# Single-residue swaps in a nanobody against a Desulforamulus DNA polymerase beta domain protein

The target was a DNA polymerase beta domain protein region from Desulforamulus, possibly one domain of a larger protein. Its modelled binding site comprised two helical segments and the adjoining loops.

Target sequence: MDQLPVNITQALEAFCQELRLKLPDNIVEMRLFGSVAKGLAAPDSDIDVLIVLKNKNELAKEIILDTQVEINLKYNVFISIVLKSQNEFTYPIFRQSLFFRNLQEEGVRL

Starting binder, a 113-residue nanobody (VHH): QVQLQESGGGLVQAGGSLRLSCAASGNTYSLKIMGWYRQAPGKEREFVAAINTGGETQYADSVKGRFTISRDNAKNTVYLQMNSLKPEDTAVYYCASLSRGYWGQGTQVTVSS

Predicted starting complex, target first:
Amino acid sequence: MDQLPVNITQALEAFCQELRLKLPDNIVEMRLFGSVAKGLAAPDSDIDVLIVLKNKNELAKEIILDTQVEINLKYNVFISIVLKSQNEFTYPIFRQSLFFRNLQEEGVRL
Amino acid sequence: QVQLQESGGGLVQAGGSLRLSCAASGNTYSLKIMGWYRQAPGKEREFVAAINTGGETQYADSVKGRFTISRDNAKNTVYLQMNSLKPEDTAVYYCASLSRGYWGQGTQVTVSS
Repeated sequence: MDQLPVNITQALEAFCQELRLKLPDNIVEMRLFGSVAKGLAAPDSDIDVLIVLKNKNELAKEIILDTQVEINLKYNVFISIVLKSQNEFTYPIFRQSLFFRNLQEEGVRL
Repeated sequence: QVQLQESGGGLVQAGGSLRLSCAASGNTYSLKIMGWYRQAPGKEREFVAAINTGGETQYADSVKGRFTISRDNAKNTVYLQMNSLKPEDTAVYYCASLSRGYWGQGTQVTVSS
């Protein structure tokens, strides 16, 4: 995080702040993963963010999408979202996946 | 630009009801997700409720079961029905477009014991 381009750092801070304001009591967890989390970001790297919600409904999805678009435009970044419900995050098949293992080893809590 | 105009605030006794309205004018295509926030004296602004064009809703835990958000898409108006009001509901209530950050000027709600 402290070695990232300033626009990526600003975008992540703004994104998390907006989502916590817009989705209070619904966000279980947000984590950065992928190349940015590993410190391997290239200029064109996606900023990969996992969001775990208590209730994964259409309103919450719309709020996240609109916020993603707004932040991507404002900061000239490429936030990419993996969205899971709390139930989906606990499924045994998901927790045995390579994605989950990489998340546990390299993910950065936001 | 979009203008958001709240109305319906006022003084009410605990246990009473109020209905807030938020009329939108201007370029209303940005009104897909609408909501209500409130700010009590000495506190930060907090989320109250949100609604999308399809009628799906979300509420803060502190108001669930007492407040109901609704909308009339034909009138570009969003409502907040507030029942069983408590003194801790006292605040300035703001209408907002969650998609584009448009805010109304706020309407005062005061709940006396």

Residues are numbered sequentially along each chain, without an antibody numbering scheme. All structures and effects on binding were computed by a predictive model, and none was measured. Each round tested one swap on the template, meaning the best design up to that point.

## Round 1: p.Asn52Ser

Binder Asn52, in CDR2, was shortened to serine. The starting design could not be placed reliably on the target, so the asparagine had no assignable contacts. The p.Asn52Ser variant was predicted to show weaker binding than the template and was dropped. Its placement was also uncertain, leaving the loss unexplained.

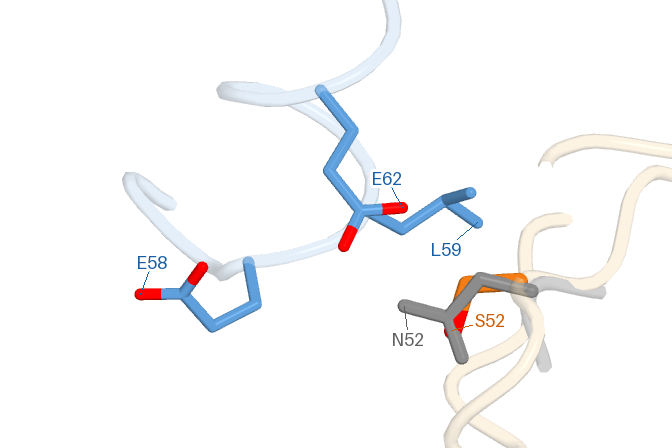
The p.Asn52Ser swap, with the old side chain in gray, the new one in orange, and target Glu58, Leu59 and Glu62 in blue. Dashes in these pictures mark polar contacts in a single prediction; the text counts only contacts that most of the models share.

## Round 2: p.Ile33Phe

In CDR1, binder Ile33, which had no established partners, became a larger, aromatic phenylalanine. Compared with the template, p.Ile33Phe was predicted to reduce affinity, and it was discarded. No dependable binding mode emerged to suggest why.

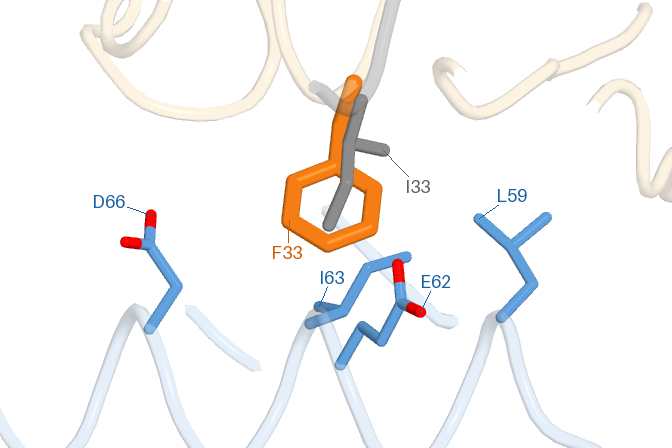
The p.Ile33Phe swap with target Leu59, Glu62, Ile63 and Asp66.

## Round 3: p.Ile33Met

The same isoleucine was swapped for methionine, which is also hydrophobic but unbranched. In the model, the p.Ile33Met variant seemed to bind less strongly than the template. The interface remained undefined, and Ile33 stayed.

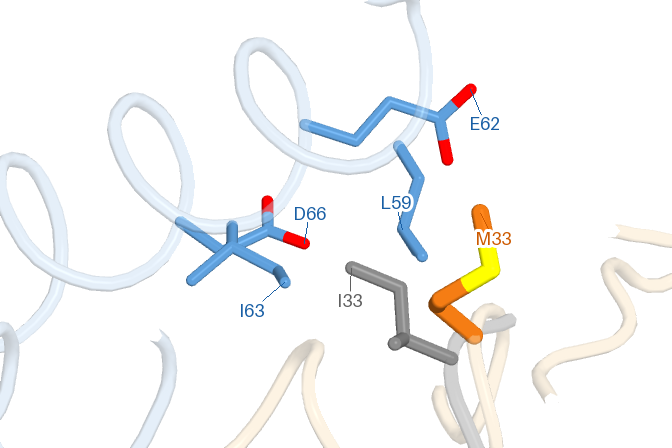
The p.Ile33Met swap with target Leu59, Glu62, Ile63 and Asp66.

## Round 4: p.Asn52Phe

Binder Asn52, still without assignable contacts, was replaced by phenylalanine. The model suggested that p.Asn52Phe left affinity lower than before. There was no trustworthy complex to interpret, and the starting design remained the template.

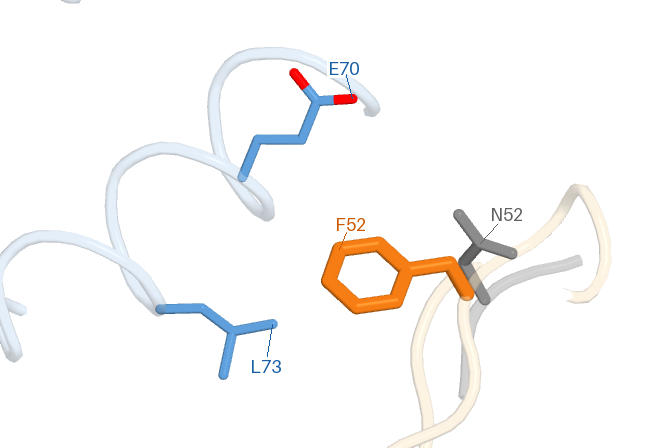
The p.Asn52Phe swap, with the old binder superimposed on the new pose and target Glu70 and Leu73 shown.

## Round 5: p.Gln58Leu

Binder Gln58, a polar CDR2 residue with no defined partners, became leucine. With p.Gln58Leu, the modelled binder appeared to bind far more tightly, and the variant became the template.

The nanobody now adopted a credible pose, with its Leu58 resting against target Leu59. Burying leucine against leucine avoids the cost of stripping water from an amide, so the swap probably supplied a hydrophobic anchor.

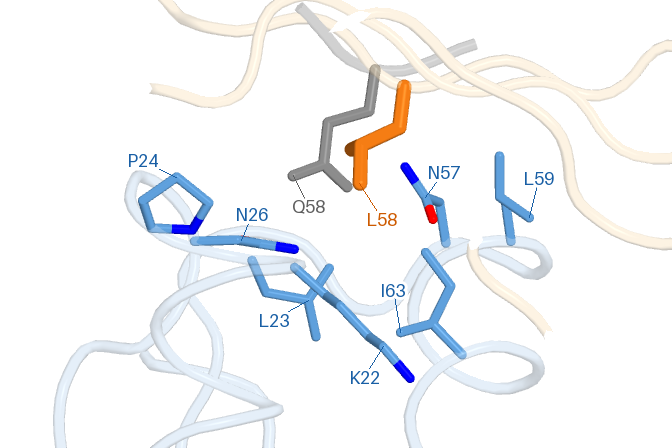
The p.Gln58Leu swap with target residues including Leu23, Pro24, Asn57, Leu59 and Ile63.

## Round 6: p.Ile33Met

Methionine was tested again in place of binder Ile33, which in the new template lay against target Leu59, Glu62 and Ile63. The swap worsened predicted binding sharply and was rejected.

The binder could no longer be positioned reliably. Together with the earlier methionine and phenylalanine results, this suggested that the helix surface suited the compact, branched shape of isoleucine, and that hydrophobicity alone was insufficient.

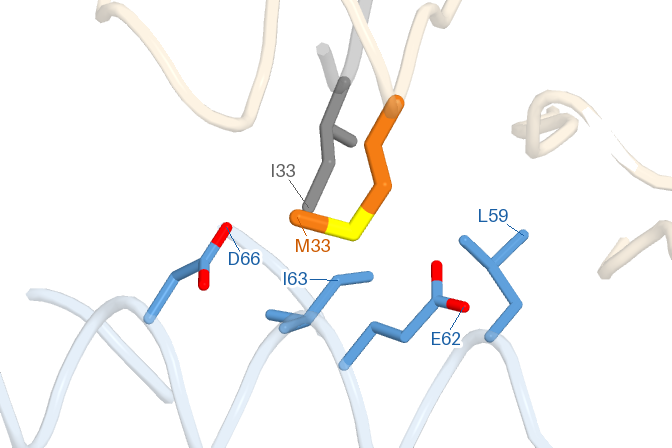
The p.Ile33Met swap beside target Leu59, Glu62, Ile63 and Asp66.

## Round 7: p.Glu56Asn

Binder Glu56, in CDR2, touched target Glu58 and sat near the like charge of target Glu62. It was swapped for the shorter, neutral asparagine. The p.Glu56Asn variant was expected to show much weaker binding than the template and was set aside.

Its pose became uncertain. Any relief from charge repulsion was apparently outweighed by losing the reach or hydrogen-bonding geometry of glutamate.

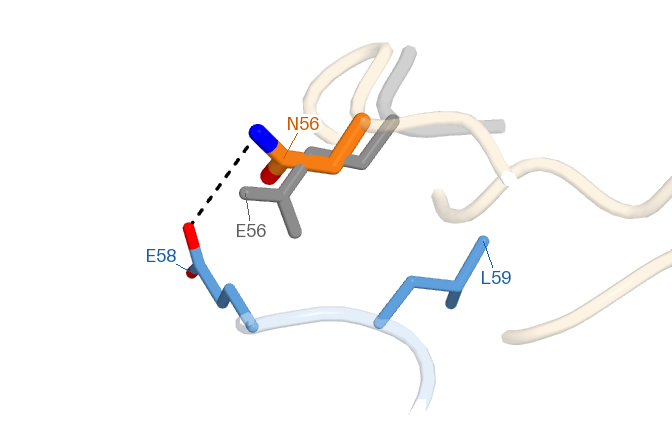
The p.Glu56Asn swap with target Glu58 and Leu59.

## Round 8: p.Leu58Gly

Binder Leu58, which contacted target Leu59, was reduced to glycine. Relative to the template, p.Leu58Gly was predicted to lower affinity greatly, so leucine was retained.

The variant had no well-defined placement. This fitted an anchoring role for the leucine side chain, although the added backbone flexibility of glycine may also have contributed.

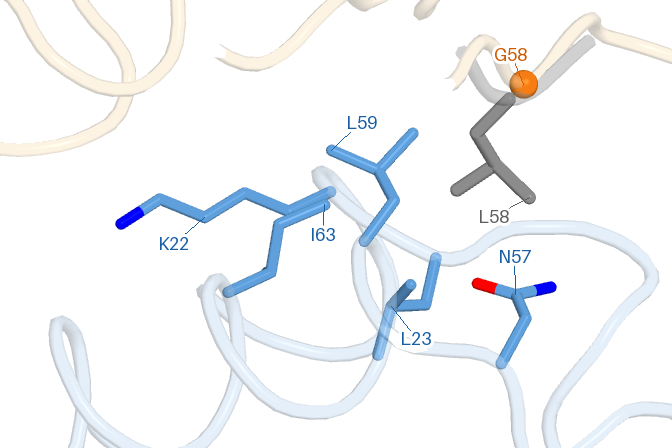
The p.Leu58Gly swap with target Lys22, Leu23, Asn57, Leu59 and Ile63.

## Round 9: p.Asn52Phe

Phenylalanine was retried at binder Asn52, which now lay against target Leu59 and hydrogen-bonded to target Glu62. In the prediction, the p.Asn52Phe variant seemed to bind about as strongly as the template, which stayed unchanged.

The nanobody took a different pose, with its Phe52 against target Ile81. The tie therefore reflected an alternative arrangement and did not show that an aromatic ring could fill the role of asparagine.

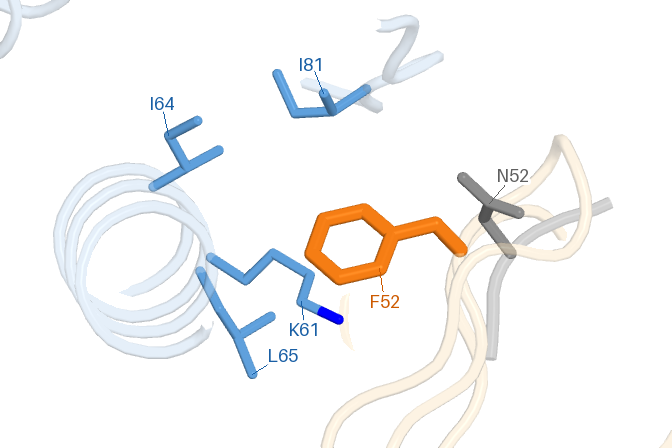
The p.Asn52Phe swap, with the old binder superimposed on the new pose and target Lys61, Ile64, Leu65 and Ile81 shown.

## Round 10: p.Tyr29Phe

Binder Tyr29, in CDR1, only grazed target Asp66. Swapping it for phenylalanine removed its hydroxyl group. The model indicated that p.Tyr29Phe left affinity below that of the template, and tyrosine was kept.

Phe29 made no consistent contact with the target. The hydroxyl may have provided a weak polar interaction at the edge of the interface, though so marginal a contact was thin evidence.

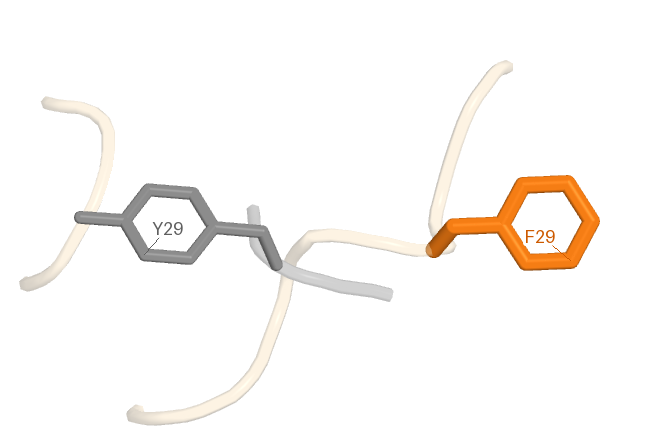
The p.Tyr29Phe swap, with the old binder superimposed on the new pose and no target residue near enough to draw.

## Round 11: p.Ser99Pro

Binder Ser99, a CDR3 residue in light contact with target Asp66 and Glu70, became proline. With p.Ser99Pro, the binder appeared in the model to bind far less tightly, and the swap was not kept.

No reliable pose remained. The slight contacts of serine hardly accounted for such a loss. Proline restricts the backbone and lacks an amide hydrogen, so it may have distorted the short CDR3 loop.

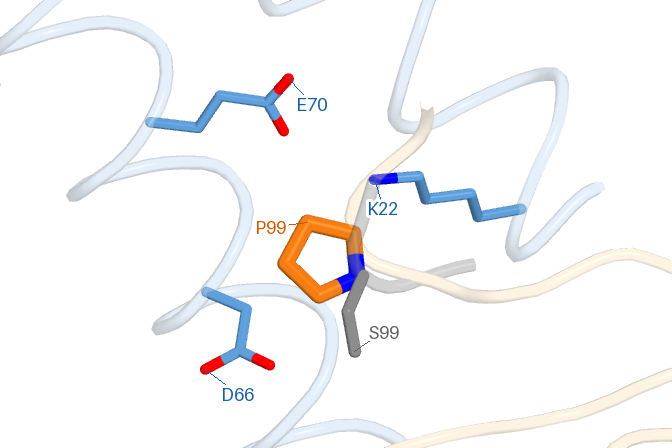
The p.Ser99Pro variant superimposed on the earlier design's pose, with target Lys22, Asp66 and Glu70.

## Round 12: p.Leu58Lys

Binder Leu58, the partner of target Leu59, was swapped for positively charged lysine. This made computed binding much worse, and the template stood.

The binding mode was again unresolved. Lysine has a long aliphatic stem, but its charged tip is costly to bury. With glutamine, glycine and lysine all predicted to be far inferior to leucine, the position appeared to need nonpolar bulk.

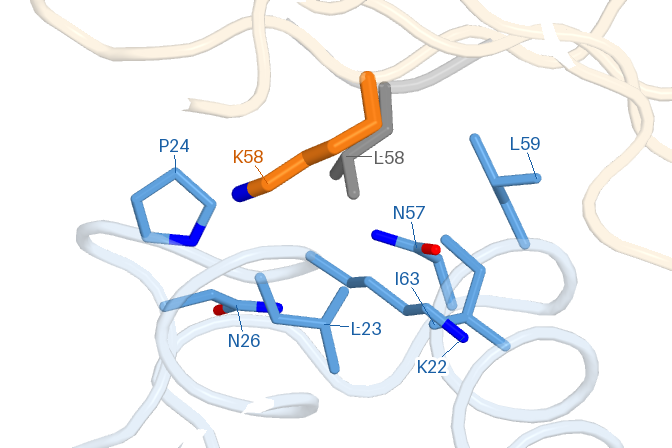
The p.Leu58Lys swap with target residues including Lys22, Leu23, Asn57, Leu59 and Ile63.

## Round 13: p.Asn52Asp

Binder Asn52, which touched target Leu59 and hydrogen-bonded to target Glu62, became the similarly sized aspartate. The p.Asn52Asp variant was predicted to show far weaker binding than the template and was discarded.

The model found no convincing placement. Aspartate would replace a hydrogen-bond donor with a negative charge beside target Glu62, probably turning attraction into repulsion. Serine may have been too short for that bond, while phenylalanine could not form it and had matched the template only in another pose.

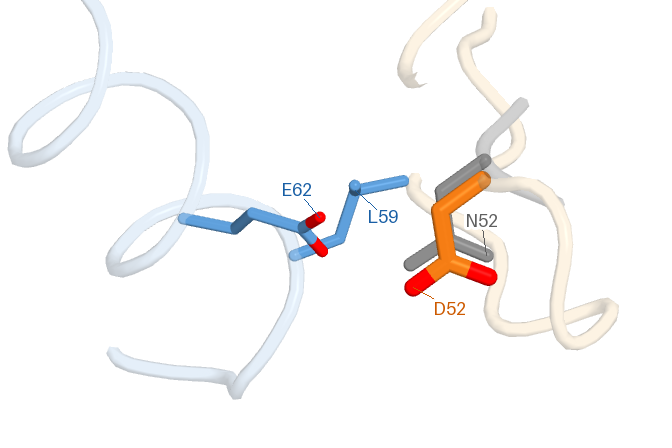
The p.Asn52Asp swap with target Leu59 and Glu62.

## Round 14: p.Lys32Arg

Binder Lys32, in CDR1, formed salt bridges with target Glu62 and Asp66 and was swapped for arginine. Compared with the template, p.Lys32Arg was predicted to enhance affinity, and it was carried forward alongside Leu58.

Arg32 kept the same salt bridges. Elsewhere, binder Glu56 gained a hydrogen bond to the backbone of target Glu58, and binder Leu58 gained contact with target Ala60. The broad guanidinium group may have spanned the acidic residues, one helical turn apart, in a way that let CDR2 settle closer.

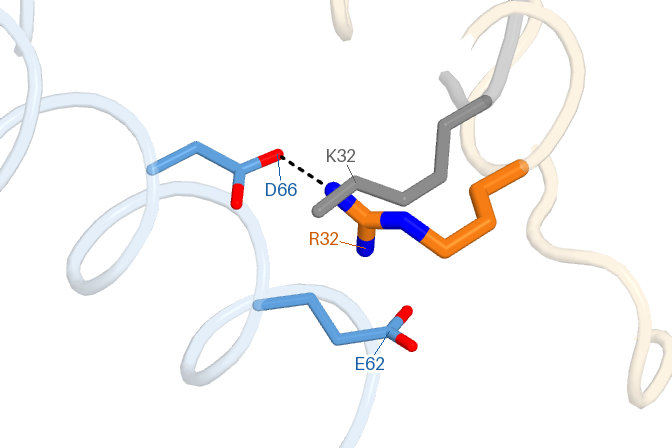
The p.Lys32Arg swap with target Glu62 and Asp66.

## Round 15: p.Glu56Asn

Asparagine was retested at binder Glu56, which now lay against target Glu58 and hydrogen-bonded to the backbone of target Glu58 and Leu59. The model suggested that p.Glu56Asn left affinity far lower than before, so glutamate stayed.

Asn56 merely brushed those residues. Binder Tyr37 also lost its hydrogen bond and packing with target Leu21. Binder Leu98 gained contact with target Ile63, and binder Asp61 no longer had its charge close to that of target Asp25, but these changes did not compensate. The longer glutamate was probably needed to reach the target backbone.

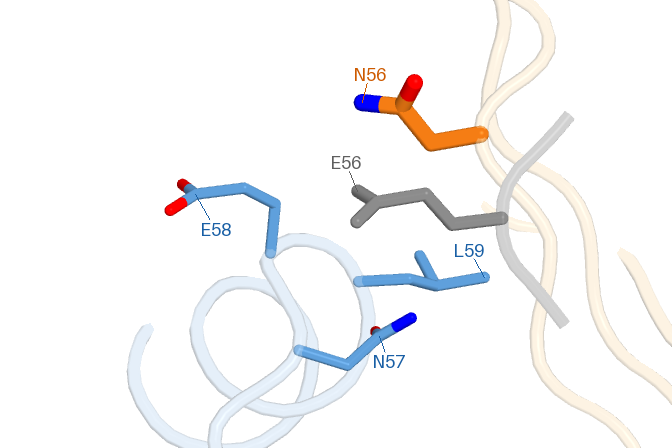
The p.Glu56Asn swap with target Asn57, Glu58 and Leu59.

## Round 16: p.Arg100Gly

Binder Arg100, in CDR3, had no persistent contact with the target and was replaced by glycine. With p.Arg100Gly, the modelled binder appeared to bind more tightly, and this variant became the template.

Gly100 likewise made no lasting contact, so the interface did not explain the gain. An indirect effect on loop conformation was one possibility.

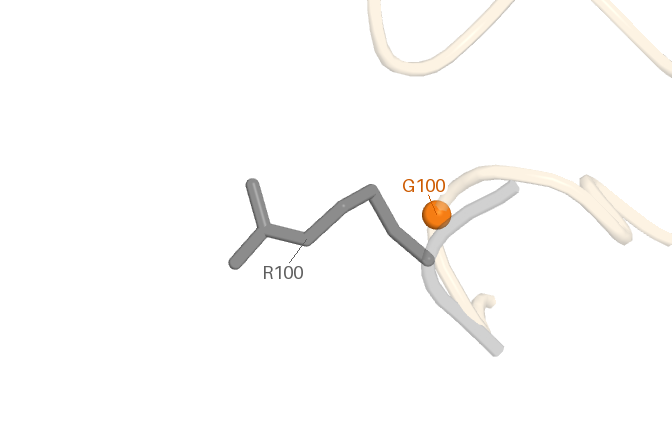
The p.Arg100Gly swap, with no target residue near enough to draw.

## Final design: p.Lys32Arg/p.Gln58Leu/p.Arg100Gly

The best design overall carried these three swaps. It was predicted to bind far better than the starting nanobody, with moderate confidence in the modelled interface.

Final sequence: QVQLQESGGGLVQAGGSLRLSCAASGNTYSLRIMGWYRQAPGKEREFVAAINTGGETLYADSVKGRFTISRDNAKNTVYLQMNSLKPEDTAVYYCASLSGGYWGQGTQVTVSS

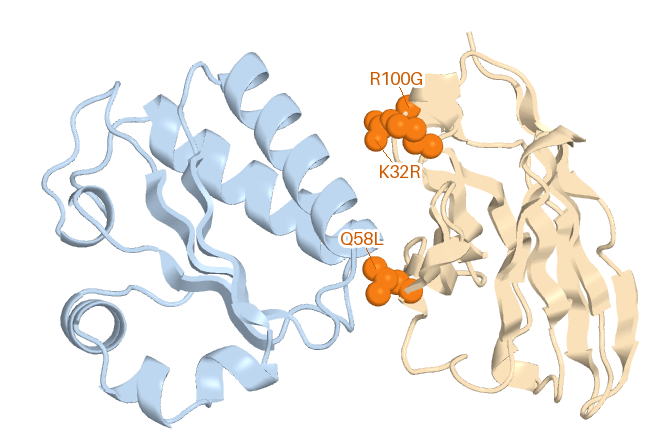
The whole final complex, with the target in pale blue, the binder in pale orange and the side chains that differ from the start as orange spheres.

## What the target wants from a binder

The predictions favored hydrophobic packing around target Leu59, supplied by binder Leu58 and the branched Ile33. Beside this patch, they favored arginine at binder position 32 to pair with target Glu62 and Asp66, a neutral hydrogen-bond donor in Asn52, and the long Glu56 to reach the target backbone. At the binder's periphery, Tyr29 and Gly100 were preferred for less certain reasons.

Other modelled contacts were never tested by a swap: binder Tyr37, Phe47, Thr57 and Leu98 met target Leu21, Pro24, Asn57 and Lys22, respectively, and binder Asp61 engaged target Asp25 and Lys54.

In the binder, the predictions argued against glutamine, glycine or lysine at 58, methionine or phenylalanine at 33, aspartate or serine at 52, asparagine at 56, phenylalanine at 29 and proline at 99. Phenylalanine at 52 offered no predicted gain.